# Minibinder design against a Saccharibacteria nucleotidyl transferase domain

The site posed two chemical problems side by side: a strand edge whose backbone needed hydrogen-bond partners, and a largely nonpolar helical surface that needed covering, with charged side chains close by. The target was a polymerase nucleotidyl transferase domain-containing protein from unclassified Candidatus Saccharibacteria. Binding was never measured; all structures and outcomes below were computed predictions.

Target sequence: MKAIIELQNRLQKQAKELLDTTPVLVLLGKLGQVTQTGSSTTGLMVYPDIDFAVQTIKPNVQDAINLVPVIFAKLSATSCKVADFRTDSNEGTSYFIGFEFPYNGKSWQISATVGKPGPITTNPPALSNWLKNMSEQQRETILELKKELINSKRYAGAKSQPPYTFRSVHLYEAVLQGGSKTIHDIESYFGTN

Starting binder, 63 residues: MTFEEFVRAFVEDPAELLAQGNLMLDLELDRAAAERYLAGDPRGRRRRRRRGARVRVARLRRP

Predicted complex (target, then binder):
């Protein structure tokens, strides 16, 4: 078994233990209905992080601000970030809370986007088909490339700009749709468009 | 000083500021400071004695 697969499997197991044994879900539950999302739900973990969507009828960023000292006291967290991502009527109802805390000898990052009830659609519709048809070899490729992109500081969020910086959906498309196997392949996949 | 009052030493209305978008509160508390803020301990109001707590406002660059 390749080392990158062993890393994913270890992180996956630790993520489950973290959620079963710490008050993370209880704390996030104070903000609304909690649904786990991201790489911990797809078997594509290379770092100790867990992402969530949280849903509530009336998102209010003050609730996250009020939760901050509880997070530090209950988890011995080391940092916490709070942001309101939306300011208009279509988007001014969601906010972000993220925090880091020590668990099992590592600093784990917990991230939650809190918004109104509705379908949780964090990815393009085609992504579900790509992930469903992903081979073992493609999973290994995605994990290796994801780790390489993060280590070289080319893994960005919403501000990513292919072919220079990337986010998960770019990586998954390039590998699963485009057959990319290397960083150069990913650059070519997006640079010709 | 409550935690809300501590944050207000840097930001007059933190929820209103965040609601404008493109801004993030980045907070660091140690456990003892967090427990004092939860208990409403007034010892947190001394500016020179803000050890164990830090608040920053950062610009969040999202499209």
């Amino acid at each position: 078994m390749k080392a990158i697969i062993e890393l994913q499997n270890r992180l996956q197991k630790q993520a489950k233990e973290l959620l079963d044994t710490t008050p993370v879900l209880v704390l996030l539950g104070k903000l609304g209905q909690v649904t786990q999302t991201g790489s911990s739900t797809t078997g594509l973990m290379v770092y100790p992080d867990i992402d969530f969507a949280v849903q509530t009828i009336k998102p209010n960023v003050q609730d996250a601000i009020n939760l901050v000292p509880v997070i530090f006291a209950k988890l011995s967290a080391t940092s916490c970030k709070v942001a309101d991502f939306r300011t208009d009527s279509n988007e001014g109802t969601s906010y972000f809370i993220g925090f880091e805390f020590p668990y099992n000898g590592k600093s784990w990052q917990i991230s939650a986007t809190v918004g109104k009830p509705g379908p949780i659609t964090t990815n393009p519709p085609a992504l579900s088909n790509w992930l469903k048809n992903m081979s073992e070899q493609q999973r290994e490729t995605i994990l290796e490339l994801k780790k390489e992109l993060i280590n070289s500081k080319r893994y960005a969020g919403a501000k990513s700009q292919p072919p220079y910086t990337f986010r998960s959906v770019h990586l998954y498309e390039a590998v699963l749709q485009g057959g990319s196997k290397t960083i150069h392949d990913i650059e070519s996949y997006f640079g010709t468009n | 000083m409550t935690f809300e009052e501590f944050v207000r030493a840097f930001v007059e209305d933190p929820a209103e500021l965040l609601a404008q978008g493109n801004l993030m509160l980045d907070l660091e508390l140690d456990r003892a400071a967090a427990e004092r803020y939860l208990a409403g301990d007034p010892r947190g109001r001394r500016r020179r004695r803000r050890r164990g707590a830090r608040v920053r406002v950062a610009r969040l660059r999202r499209p």

In the starting model, the binder's first strand paired with the target's strand, Leu25 bonding to the backbone of target Val82 and Leu27 to that of Cys80. Binder Phe3, Leu29, Ala34 and Leu38 gathered around Pro69 of the target helix, while binder Leu18 rested on Val61, Ile65 and Val82. Each candidate carried one or more binder swaps and was compared with the running best, initially this design.

1. Together, p.Leu25Ala, p.Asp26Glu and p.Arg61Gln were expected to reduce affinity, and the starting design stayed. Binder Leu25 had packed on target Ile65, Asp26 on Lys81 and Arg61 on Lys159, but the candidate could not be placed reliably. Alanine can still pair through its backbone yet covers little of a neighbouring isoleucine, making it a plausible, though unisolated, cause.

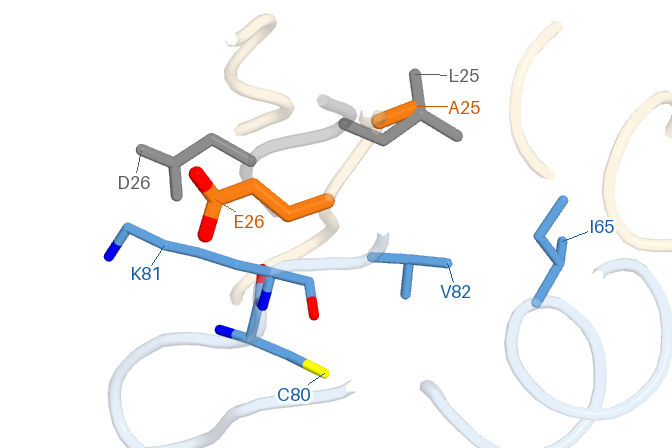
Swaps p.Leu25Ala and p.Asp26Glu are overlaid near target Ile65, Cys80, Lys81 and Val82, with old side chains gray, new ones orange and target residues blue. Each close-up shows one of several predicted models, with close polar atoms joined by dashes; the text counts only contacts that most of the models share.

2. The swap p.Glu4Ser left predicted affinity essentially unchanged and was not kept. In the binder's first helix, Glu4 had made no lasting target contact, whereas serine hydrogen-bonded to target Gln62 and Asn66. Such exposed bonds compete with water, which may explain why they brought no clear benefit.

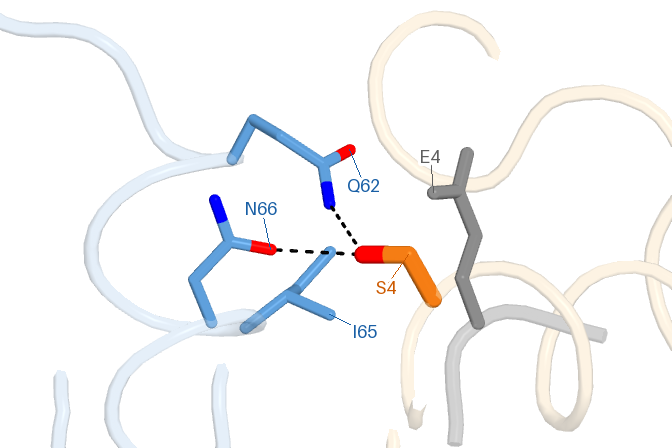
The swap p.Glu4Ser is shown beside target Gln62, Ile65 and Asn66.

3. Combining p.Glu4Ser, p.Asp26Glu and p.Leu29Met was expected to enhance affinity, and this candidate became the running best. Ser4 made no steady contact this time, and Glu26 lay against target Lys81 as aspartate had. At binder position 29, methionine kept leucine's contact with target Phe72 but not Pro69, and binder Leu27 now reached Phe72 too. A flexible methionine may have allowed a better fit around the ring, although the swaps could not be credited separately.

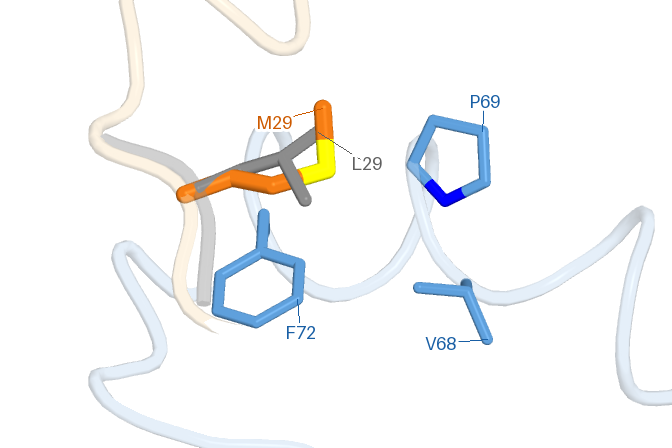
The swap p.Leu29Met is shown with target Val68, Pro69 and Phe72.

4. Little change in affinity was expected from p.Glu16Arg, p.Met24Glu and p.Arg49Ala, and none was carried forward. Binder positions 16 and 49 had no steady target contact before or after. On the strand, Glu24 packed on target Lys81 and Ala83 just as methionine had, suggesting that the position accepted a long acidic side chain. Binder Leu27 lost its contact with Phe72.

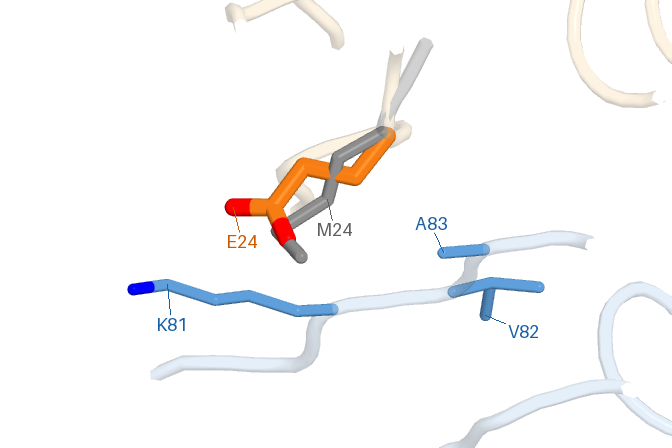
The swap p.Met24Glu is shown against target Lys81, Val82 and Ala83.

5. A candidate with p.Leu23Tyr, p.Met24Glu and p.Tyr37Phe was expected to enhance affinity and took over as the running best. Binder Leu23 had only grazed the target strand; Tyr23 packed on Asp84 and hydrogen-bonded to it, including backbone to backbone. Glu24 stayed on target Lys81 and Ala83, and Phe37 on Pro69. Elsewhere, binder Phe3 gained Ile65, Ser4 bonded to Gln62 and Leu18 made a backbone bond to Arg86, while Pro14 left Ile65 and Leu18 left Val82. The longer strand pairing may have helped, but no swap was tested alone.

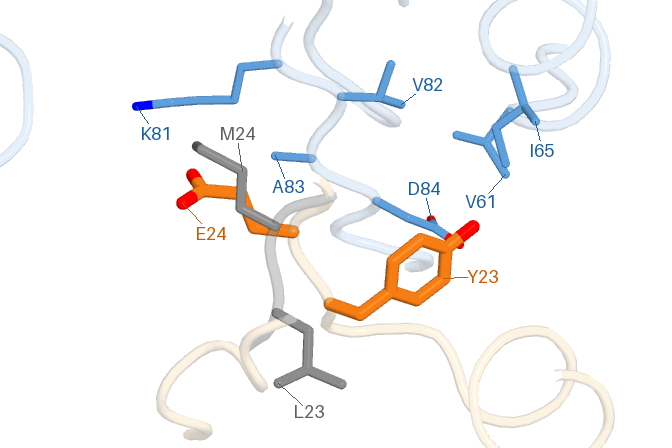
Swaps p.Leu23Tyr and p.Met24Glu appear with target Val61, Ile65 and Lys81 through Asp84.

6. The set p.Glu24Asp, p.Glu35Asp and p.Leu60Arg was expected to reduce affinity sharply and was dropped. No dependable binding arrangement emerged. Binder Glu24 had lain on target Lys81 and Ala83, Glu35 had brushed Ala73, and Leu60 had packed on Phe85. Aspartate is shorter than glutamate and less suited to strands, and arginine put a charge at a nonpolar contact; either could have contributed.

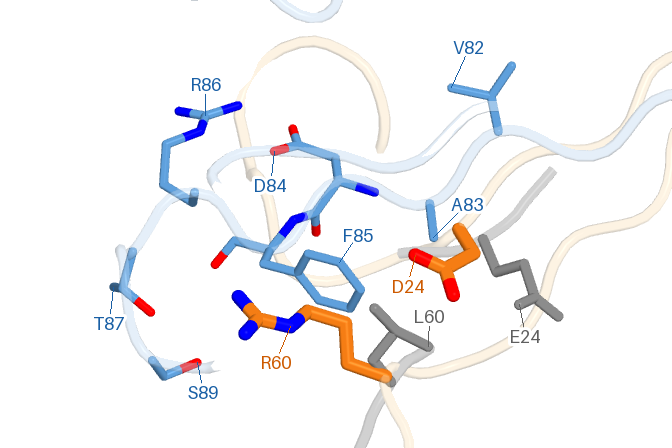
An overlay shows p.Glu24Asp and p.Leu60Arg near target Val82 through Thr87 and Ser89.

7. On its own, p.Glu16Arg was expected to leave affinity about the same, so the running best stood. Neither side chain at this position in the binder's second helix held a target contact, which probably explained why reversing the charge mattered so little.

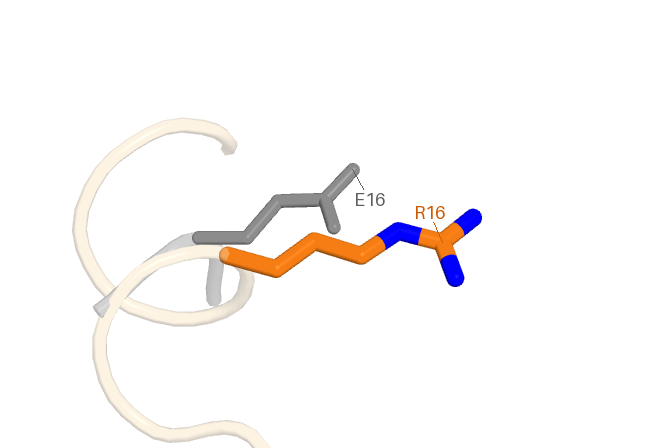
The swap p.Glu16Arg is shown with no target residue close enough to draw.

8. With p.Arg50Asp, affinity was expected to rise, and the candidate became the running best. Neither residue made steady contact with the target. Binder Leu18 gained Val61 but lost its bond to Arg86, and Tyr23 lost its hydrogen bonds to Asp84, so those bonds appeared dispensable. Aspartate may have eased repulsion within the binder's arginine-rich loop, but the contacts did not explain the gain.

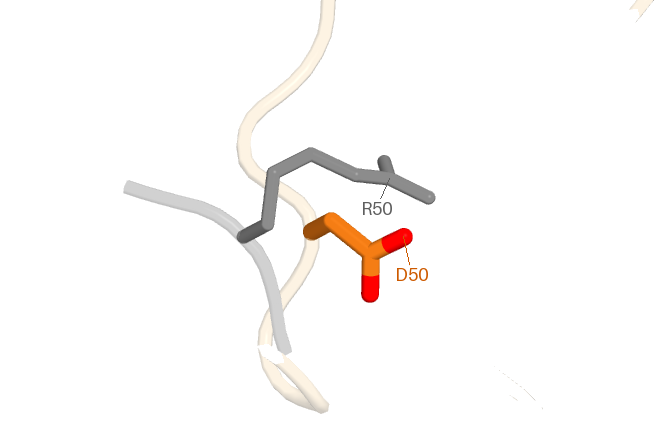
The swap p.Arg50Asp is shown with no target residue within drawing range.

9. A large reduction in affinity was expected from p.Leu18Met, which was discarded. Leucine in the binder's second helix had packed on target Val61 and Val82. Methionine touched neither, making a backbone hydrogen bond to Arg86 instead, and the binder shifted on the target. Since both residues are hydrophobic, leucine's branched shape seemed to matter here.

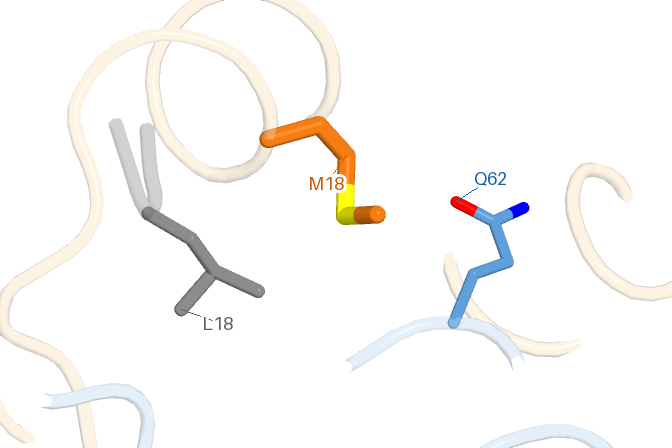
The swap p.Leu18Met is overlaid near target Gln62.

10. Swaps p.Ser4Thr, p.Gly21Tyr and p.Glu28Tyr were together expected to reduce affinity greatly and went no further. Binder Ser4 had bonded to target Gln62, loop residue Gly21 had skimmed Asp84, and Glu28 had skimmed Phe72 and Thr78. The candidate had no trustworthy placement. Losing glycine's flexibility just before the strand, or adding bulky rings at the interface rim, may have been responsible.

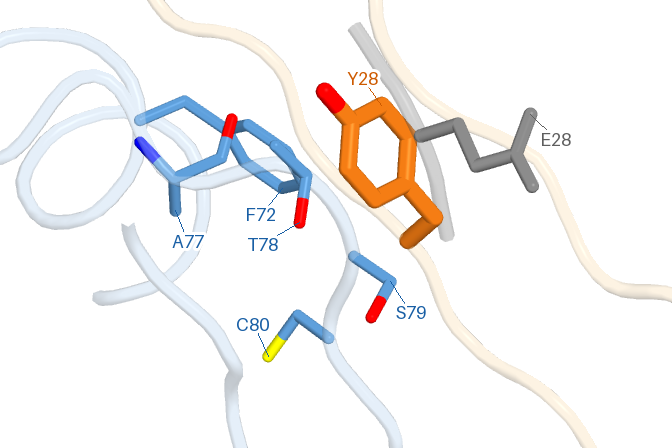
An overlay shows p.Glu28Tyr beside target Phe72 and Ala77 through Cys80.

11. For p.Leu18Glu, p.Glu24Asp and p.Glu26Leu, the expectation was a steep reduction in affinity, and the running best was retained. The model gave no reliable complex. In the running best, binder Leu18 covered target Val61 and Val82, Glu24 formed a salt bridge with Lys81, and Glu26 packed on that lysine. The swaps brought a charge to the valines, shortened one acid and removed the other, so several explanations were possible.

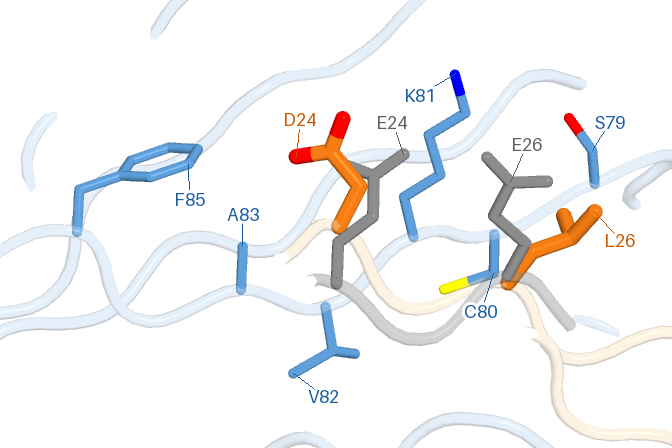
Swaps p.Glu24Asp and p.Glu26Leu are overlaid near target Ser79 through Ala83 and Phe85.

12. The single swap p.Met29Arg was expected to reduce affinity severely and was set aside. Methionine at this binder strand position had been packing on target Pro69 and Phe72; with arginine, no convincing complex formed. Leucine and methionine had both fitted, so the likely problem was burying a charge in a nonpolar patch.

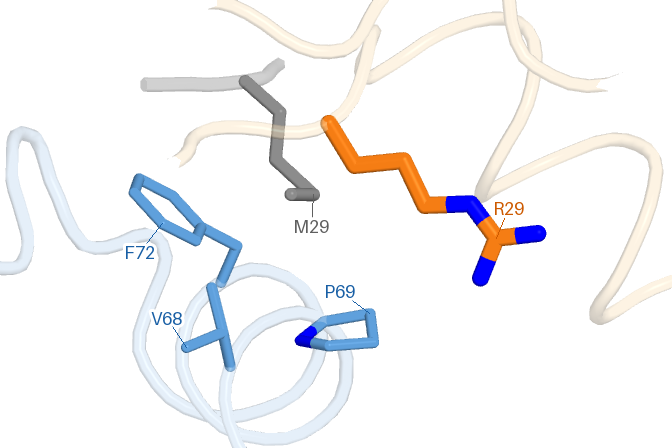
An overlay shows p.Met29Arg with target Val68, Pro69 and Phe72.

13. Introducing p.Glu24Leu, p.Leu25Pro and p.Asp50Arg was expected to reduce affinity markedly, and all were left behind. The binder's position became uncertain. Leucine at 24 could not reproduce the salt bridge to target Lys81, and the remote Arg50 undid an earlier gain. Proline was the strongest suspect, because it lacks the amide hydrogen needed for strand pairing and replaced Leu25, which had paired with target Val82 and covered Ile65.

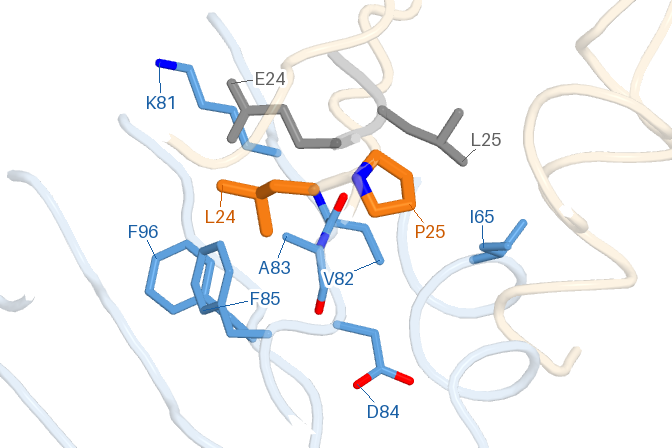
Swaps p.Glu24Leu and p.Leu25Pro are overlaid among target Ile65, Lys81 through Phe85 and Phe96.

14. Predicted affinity held roughly steady with p.Leu38Val, which was not adopted. In the binder's third helix, valine packed on target Pro69 and Val70 as leucine had. The smaller hydrophobic side chain apparently sufficed.

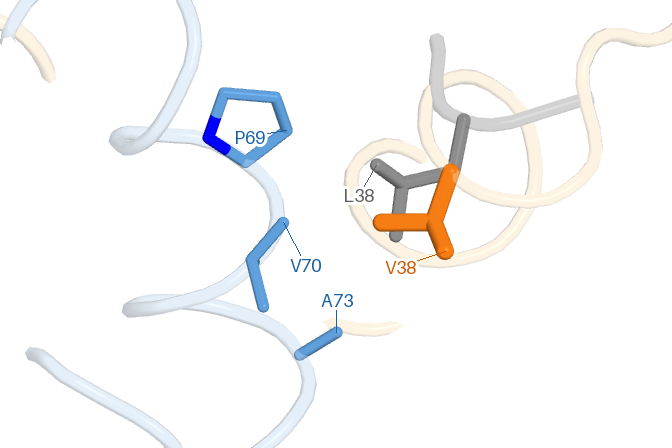
The swap p.Leu38Val is shown with target Pro69, Val70 and Ala73.

15. The swap p.Ala53Val was expected to enhance affinity and gave a new running best. Neither residue at this position in the binder's second strand had a steady target contact. However, binder Phe3 and Ser4 gained backbone hydrogen bonds to target Asn66 and Ala15 packed on Gln62, while Leu27 lost its packing on Cys80. Valine favors strands and may have steadied the fold, an indirect effect that the contacts could not establish.

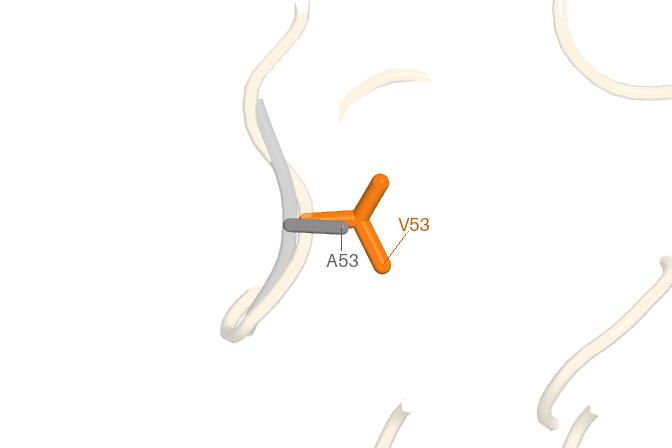
The swap p.Ala53Val is shown with no target residue near enough to include.

16. Jointly, p.Leu18His, p.Ala19Leu and p.Ala34Tyr were expected to reduce affinity substantially, leaving the running best in place. Binder His18 lost leucine's contacts with target Val61 and Val82, and position 19 remained marginal. Tyr34 kept alanine's packing on Pro69 and Phe72 and bonded to the Pro69 backbone, but lost Ala73. The binder slid out of register, Leu25 now pairing with target Asp84 and Leu27 with Val82, and the Asn66 backbone bonds and Ala15's contact with Gln62 disappeared. Losing Leu18 or crowding position 34 could each have driven the slip.

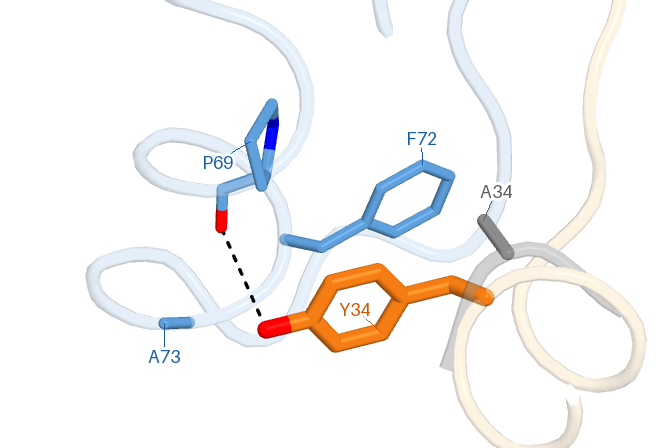
An overlay shows p.Ala34Tyr with target Pro69, Phe72 and Ala73.

The best design overall was candidate 15, carrying p.Glu4Ser, p.Leu23Tyr, p.Met24Glu, p.Asp26Glu, p.Leu29Met, p.Tyr37Phe, p.Arg50Asp and p.Ala53Val. It was expected to have much higher affinity than the starting design, and its interface was modelled with confidence.

Final binder: MTFSEFVRAFVEDPAELLAQGNYELELEMDRAAAERFLAGDPRGRRRRRDRGVRVRVARLRRP

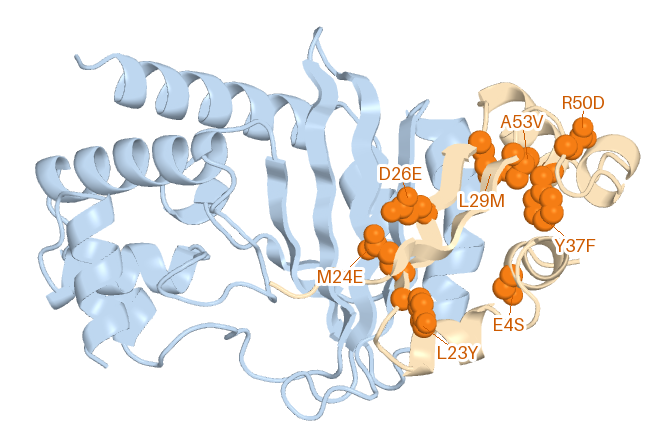
The whole final complex is shown with the target pale blue, the binder pale orange and side chains that differ from the start as orange spheres.

The predictions favored a binder strand held in register, with Leu25 and Leu27 paired to target Val82 and Cys80 and their side chains covering Ile65 and Val68. They favored leucine at binder position 18 against Val61 and Val82, and an uncharged hydrophobic residue at 29 against Pro69 and Phe72. Binder Phe3, Ala34, Phe37 and leucine or valine at 38 completed the nonpolar cover around Pro69. Glutamates at 24 and 26 suited target Lys81, while Ser4 and Arg31 supplied hydrogen bonds to Asn66 and Ser76 at the rim. Away from the interface, aspartate at 50 and valine at 53 were also preferred.

The clearest things to avoid, on these predictions, were methionine at 18 and arginine at 29. Alanine or proline at 25, aspartate at 24, polar residues at 18 and tyrosine at 21, 28 or 34 were also suspect, though each was seen only alongside other swaps.